Side-chain substitutions in a nanobody designed against a DUF6922 domain-containing protein

The target was a DUF6922 domain-containing protein from the Parcubacteria group, or possibly one domain of it: MKRLPEIFRSILWSYDFEKCDPKTMKNTIITNTIAYGDLDHWRWIKSFYGVSEVQKTLNNISVSAIRPSAIKLANIMFKS

The starting design was a nanobody (VHH) of 118 residues, numbered here sequentially rather than by an antibody scheme: EVQLQASGGGLVQPGGSLRLSCAASGITVNTYFMSWYRQAPGKQREVVATITPDGVTIYQDSVEGRFTISRDMAKNTVYLQMNSLKPEDTAVYFCNAWDPDDPEDDYWGQGTQVTVSS

Computed backbone of the complex, before any changes:
Amino acid sequence: MKRLPEIFRSILWSYDFEKCDPKTMKNTIITNTIAYGDLDHWRWIKSFYGVSEVQKTLNNISVSAIRPSAIKLANIMFKS
Amino acid sequence: EVQLQASGGGLVQPGGSLRLSCAASGITVNTYFMSWYRQAPGKQREVVATITPDGVTIYQDSVEGRFTISRDMAKNTVYLQMNSLKPEDTAVYFCNAWDPDDPEDDYWGQGTQVTVSS
């Protein structure tokens, strides 16, 4: 089973990182990446989950809750 | 063959400035996400600044307002202007080219050392 890269430890600070499973925690990992992540987190979620799954989670997040830099990056990386 | 040649590092006092250059061959710098990363001893590599094909720039919070990423299409080169340097900016800096639509297009240059010390 593929483990989350170590870079995710800092944005999943409220979780026991050794028990985080990218398959069962998809929405949490995507949400925290959008909220707190840098380009490397975003690159990873795009590669692992794909554009469609990331877009689904993005549609459930209020635009006012998203940092302006995250909006720019989401428009570039996850819009067709 | 893709090559990214990073240069411009050095030793500078706090408050000083340096300009890093990343000369590219084998790709054109306006078709990739061009990024500067840095890695301090014992720390994970972190992205510092990115310029997208459309020219949108994105910065790590700790460097925003102090660092500027830019590119020169005629020279096929990406720059990082680093002003108001602090000791915590000390790291090896790496140039990266990445295509989000083709994840295997992920190219790295050799690092250039930046040291900020009195």

The site was largely helical. On the target, Leu39, Leu73, Ile76 and Met77 formed a hydrophobic patch, accompanied by the charged Asp40, Arg43, Lys46 and Lys72 and the loop residues Gly37, Asp38 and Arg67. All structures and binding effects described here were computed, and none was measured.

In the starting model, the nanobody's Phe33 (CDR1) and Thr50, Thr52, Val56 and Ile58 (CDR2) covered the patch. Framework Val47 rested on target Asp38 and Leu39, and framework Tyr37 hydrogen-bonded to Asp40 and Arg43. From CDR3, Trp98 lay against target Arg43 and Met77, Pro100 and Asp101 engaged Lys46, and Asp106 paired with Arg43. Each variant was compared with the parent sequence, meaning the best design up to that point.

S35G/D101E was predicted to impair binding. Binder Ser35, in CDR1, had only grazed target Leu39, while Asp101 had formed a salt bridge with Lys46. Glycine loosens the backbone and glutamate carries the same charge further out, but the variant could not be placed reliably, and the two effects were not separable.

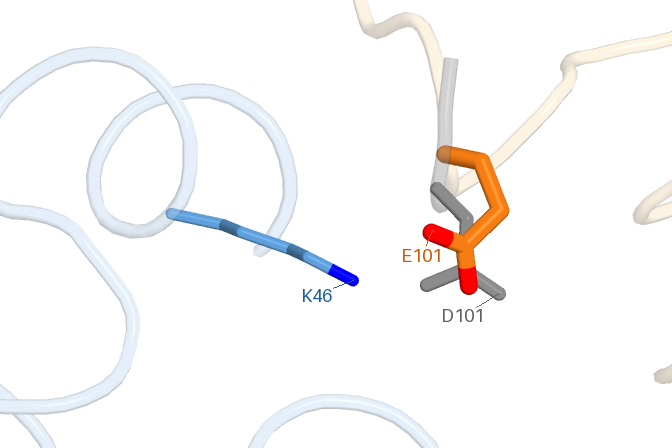
D101E is shown near target Lys46, with the old side chain in gray, the new one in orange and the target in blue. In every panel, a dashed line is a polar contact in that particular model; the description keeps to bonds found in a majority of the models.

D54Q, in CDR2, was predicted to improve binding. Aspartate had made no lasting contact, whereas glutamine packed against target Ile76. A longer, uncharged side chain probably suited the edge of the hydrophobic patch better. This variant became the parent sequence.

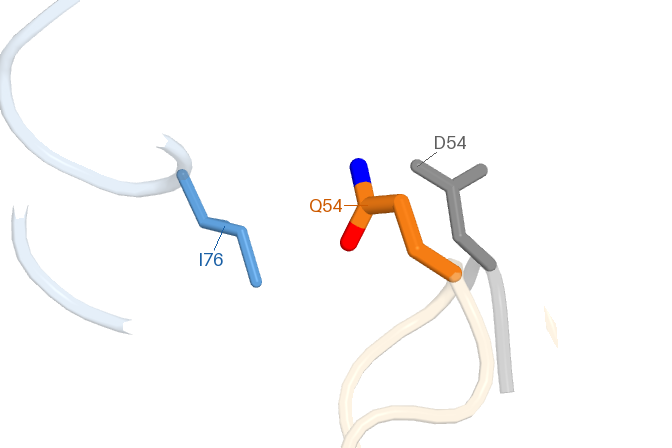
D54Q is shown beside target Ile76.

For W98E, the prediction was a large impairment of binding. The CDR3 tryptophan had lain against target Arg43 and Met77, and with glutamate no dependable binding mode emerged. Although an acid could in principle pair with arginine, it apparently could not replace a broad ring able to contact both residues.

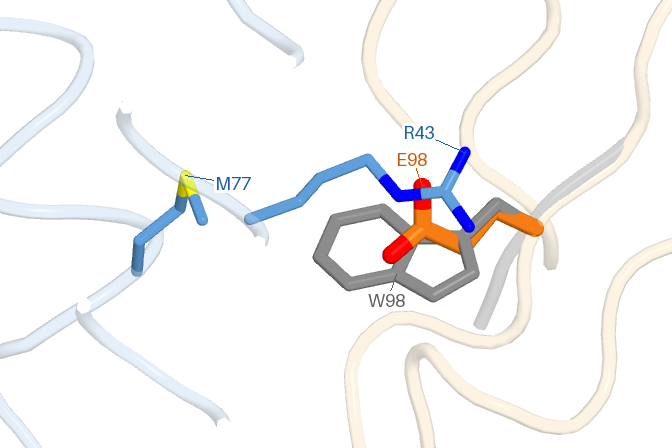
W98E is overlaid on the parent's pose, with target Arg43 and Met77.

P100L was predicted to improve binding. The backbone of this CDR3 proline had hydrogen-bonded to target Lys46; leucine instead packed against Lys46, Ile76 and Met77. Extra nonpolar coverage of the patch and the lysine's aliphatic stem plausibly outweighed the lost bond. Leu100 was carried forward.

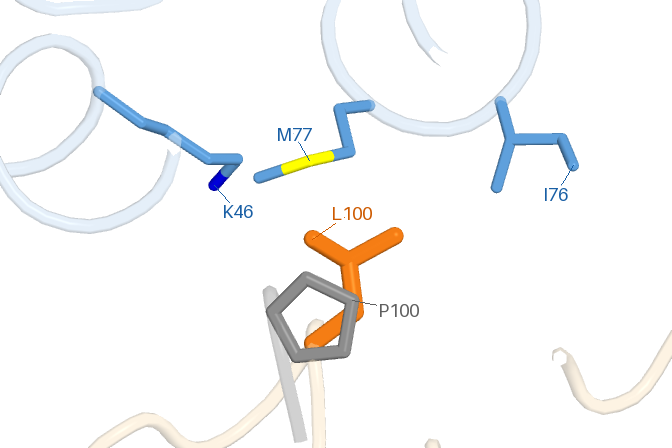
P100L is shown with target Lys46, Ile76 and Met77.

The pair Q54W/W98Y was predicted to impair binding severely. The glutamine had rested on target Ile76 and the tryptophan on Arg43 and Met77, but the variant had no well-defined pose. Either the added bulk in CDR2 or the smaller ring in CDR3 could have been responsible.

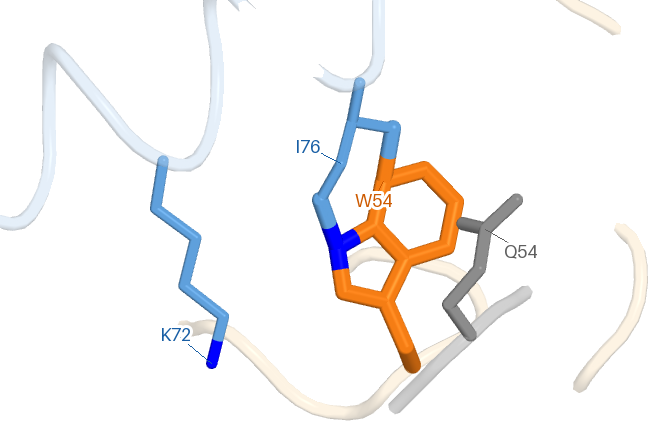
Q54W is shown near target Lys72 and Ile76.

Q54F alone was also expected to impair binding greatly. Phenylalanine packed on target Ile76 just as glutamine had, so the contacts did not explain the result. A more hydrophobic side chain was evidently not sufficient here.

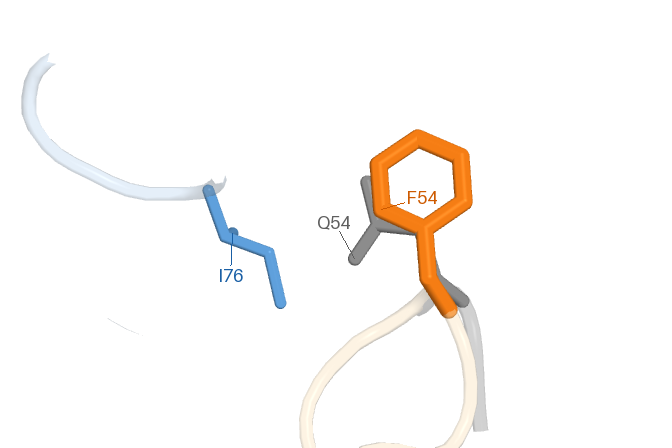
Q54F is shown beside target Ile76.

With F33A/V56F, predicted binding was heavily impaired. In the parent sequence, Phe33 spanned target Leu39, Leu73, Ile76 and Met77, and Val56 met Lys72 and Ile76. No reliable complex was obtained. Alanine may have left a cavity over the patch, or the new CDR2 ring may have crowded the helix.

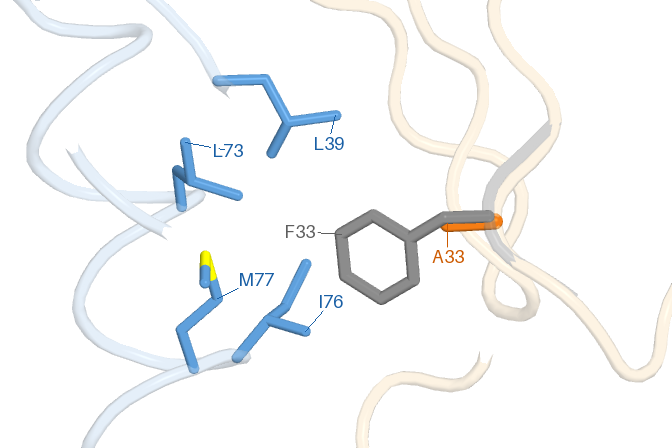
F33A is overlaid on the parent's pose, with target Leu39, Leu73, Ile76 and Met77.

W98V was predicted to impair binding sharply. The ring that had contacted target Arg43 and Met77 was gone, and the pose became uncertain. Since nonpolar valine shared this outcome with charged glutamate, the position probably needed tryptophan's size and flat surface.

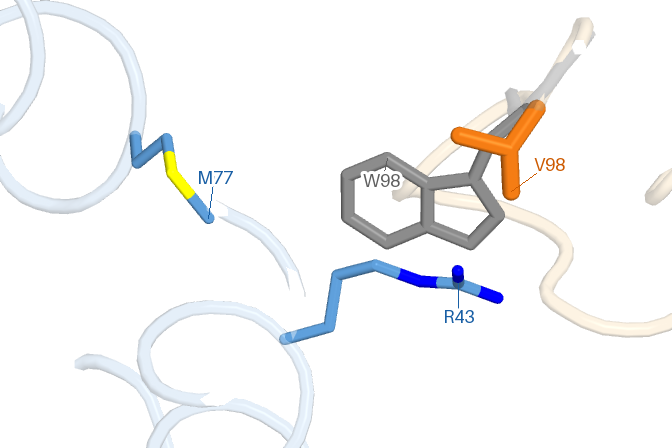
W98V is shown with target Arg43 and Met77.

I58R/D105L was predicted to improve binding. In CDR2, isoleucine had packed only on target Leu73. Arginine kept that contact and added hydrogen bonds to Ser69 and the backbone of Gly37, despite approaching the like-charged Arg67. Position 105, in CDR3, made no steady contact before or after. The new bonds offered the likelier explanation, although neither substitution was tested alone, and both entered the parent sequence.

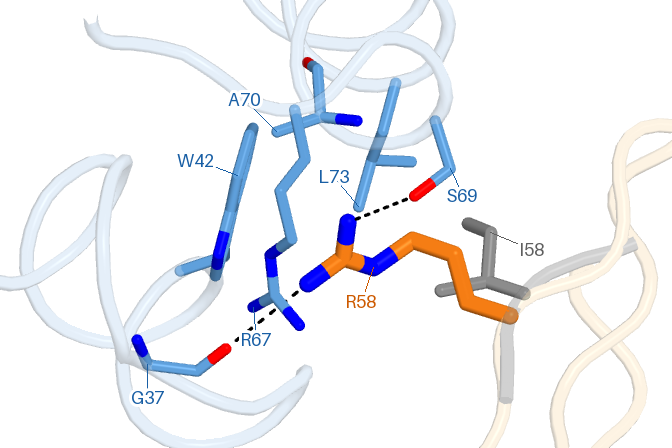
I58R is shown among target Gly37, Trp42, Arg67, Ser69, Ala70 and Leu73.

For T57I/P103G, the model indicated improved binding. Position 57, in CDR2, merely brushed target Ser69 with either side chain. In CDR3, Pro103 had made no steady contact and glycine only skimmed Arg43. Binder Arg58 gained packing on target Ala70, so the loops may have settled differently, but the contacts explained little. Both substitutions were kept.

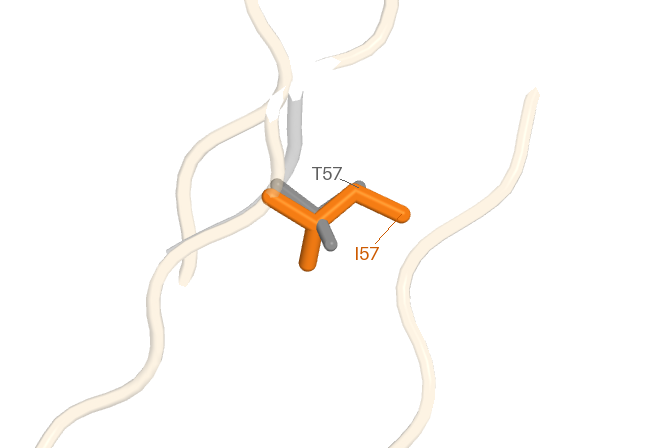
T57I is shown with no target residue close enough to be drawn.

D106Q was predicted to impair binding. The CDR3 aspartate had formed a salt bridge with target Arg43, which neutral glutamine hardly reached. Binder Tyr37 regained a hydrogen bond to that arginine, but this apparently did not compensate for the lost charge pair.

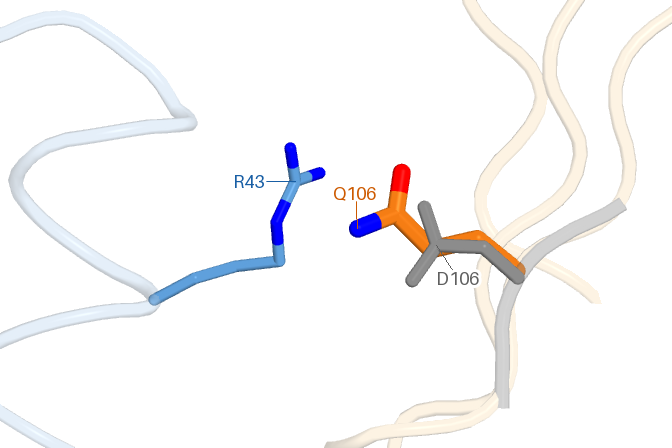
D106Q is shown near target Arg43.

F33M/W98Y led to a large predicted impairment of binding. It altered both the ring over the target's hydrophobic patch and the ring against Arg43 and Met77, leaving no trustworthy pose. Flexible methionine and the smaller tyrosine may have filled these spaces less well, although their individual costs remained unknown.

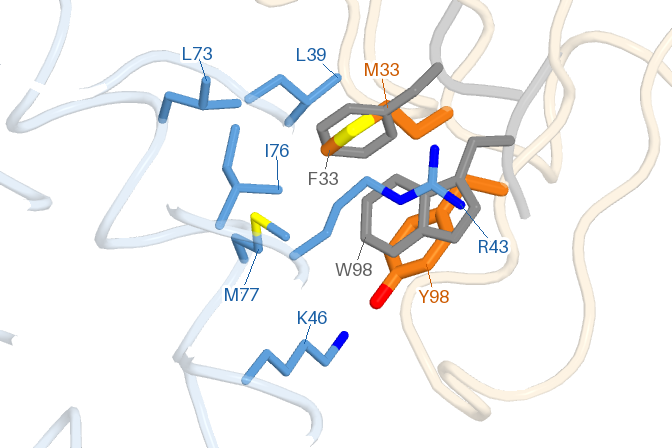
F33M/W98Y is shown with target Leu39, Arg43, Lys46, Leu73, Ile76 and Met77.

Q54Y was expected to impair binding. Tyrosine maintained the packing on target Ile76, and the backbone of binder Leu100 gained a hydrogen bond to Lys46. However, binder Thr52 lost its contact with Ile76, and Arg58 its bond to Gly37. Together with the other aromatic substitutions at position 54, this suggested that a rigid ring there fitted poorly with the rest of CDR2.

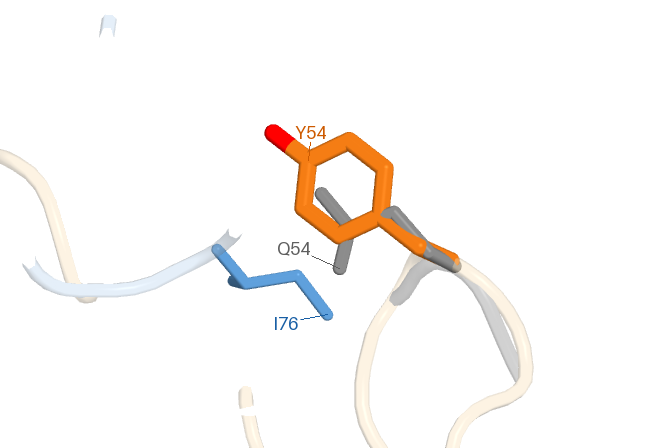
Q54Y is shown beside target Ile76.

Under R58Y/D106G, binding was predicted to be strongly impaired. Arg58 had bonded to target Gly37 and Ser69 while packing on Ser69, Ala70 and Leu73, and Asp106 had paired with Arg43. The variant could not be positioned with confidence. Loss of either polar anchor, or both, might have accounted for this.

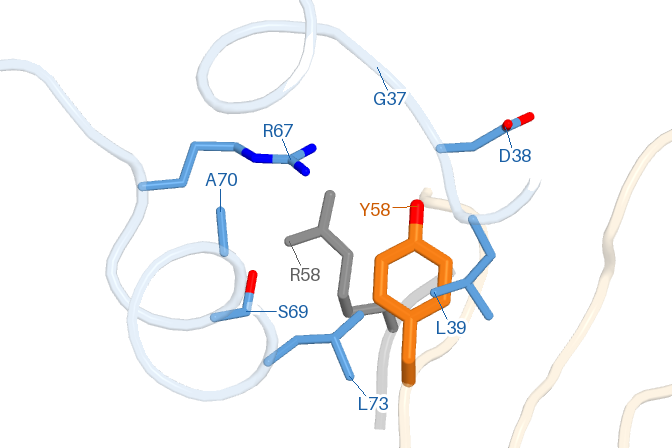
R58Y is shown among target Gly37, Asp38, Leu39, Arg67, Ser69, Ala70 and Leu73.

T50A/R58Q, both in CDR2, was likewise predicted to impair binding greatly. Position 50 had only marginal contact with target Leu39 before and after. Gln58 retained the packing on Leu73 but none of arginine's hydrogen bonds, and a salt bridge between framework Asp61 and target Arg67 also disappeared. The visible losses pointed toward position 58, without excluding a contribution from Ala50.

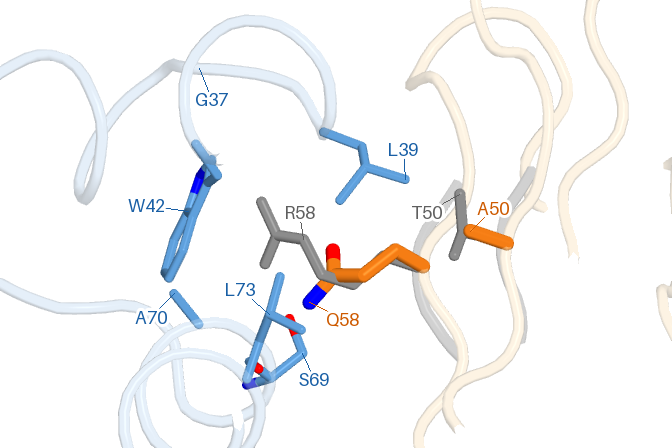
T50A/R58Q is shown with target Gly37, Leu39, Trp42, Ser69, Ala70 and Leu73.

R58S by itself produced a large predicted impairment of binding. Serine still touched target Leu73 but seemed too short to reach Gly37, Ser69 or Ala70. A new hydrogen bond from the backbone of binder Leu100 to target Lys46 did not offset these losses.

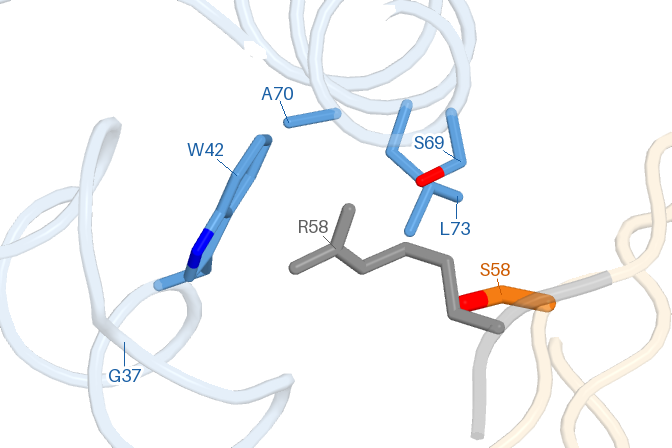
R58S is shown with target Gly37, Trp42, Ser69, Ala70 and Leu73.

R58K was predicted to impair binding severely. Lysine preserved the positive charge and the bond to the backbone of target Gly37, but lost the bond to Ser69 and the packing on Ser69, Ala70 and Leu73. Charge alone therefore seemed insufficient; arginine's flat guanidinium group can donate hydrogen bonds in several directions while lying against a surface.

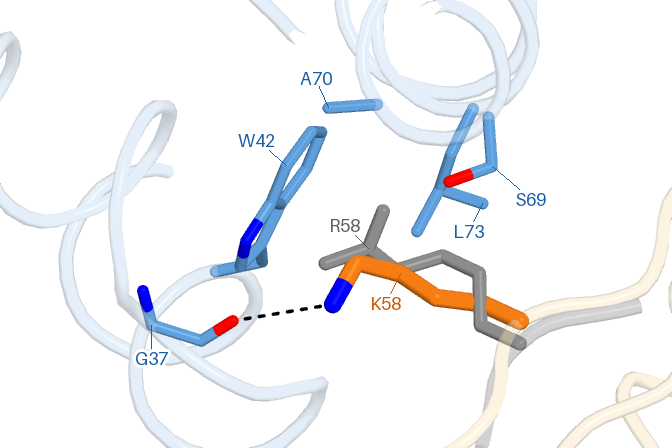
R58K is shown with target Gly37, Trp42, Ser69, Ala70 and Leu73.

The best design overall carried D54Q/T57I/I58R/P100L/P103G/D105L. Its interface was modelled with confidence, and it was predicted to bind far better than the starting design. Its sequence was: EVQLQASGGGLVQPGGSLRLSCAASGITVNTYFMSWYRQAPGKQREVVATITPQGVIRYQDSVEGRFTISRDMAKNTVYLQMNSLKPEDTAVYFCNAWDLDDGELDYWGQGTQVTVSS

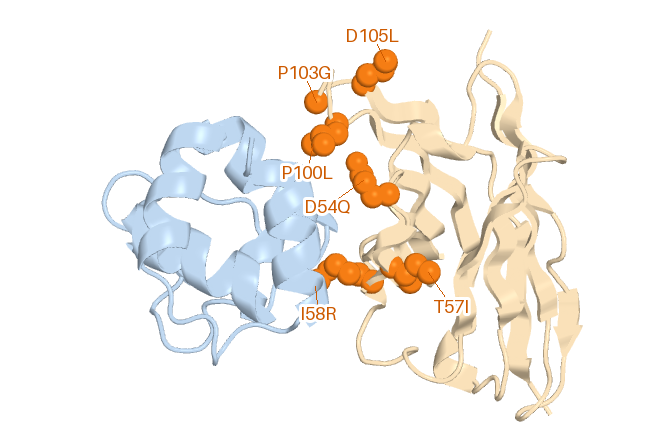
The final complex is shown with the target in pale blue, the binder in pale orange and the side chains that differ from the start as orange spheres.

Taken together, the predictions favored nonpolar coverage of the target's Leu39, Leu73, Ile76 and Met77, bordered by specific polar contacts. On the binder, the best-supported choices were tryptophan at position 98 against target Arg43 and Met77, leucine at 100 across Lys46, Ile76 and Met77, and glutamine at 54 beside Ile76. Position 58 called for arginine, bridging target Gly37 and Ser69, and position 106 for an acid opposite Arg43. Binder Phe33 lay over the centre of the patch and appeared worth keeping, although it was changed only in combination. Tyr37, Val47, Thr52, Val56 and Asp61 completed the binder's interface, but their individual contributions were not tested.

The predictions disfavored smaller side chains at binder position 98, aromatic rings at 54, loss of the charge at 106, and every replacement tried for Arg58, including lysine.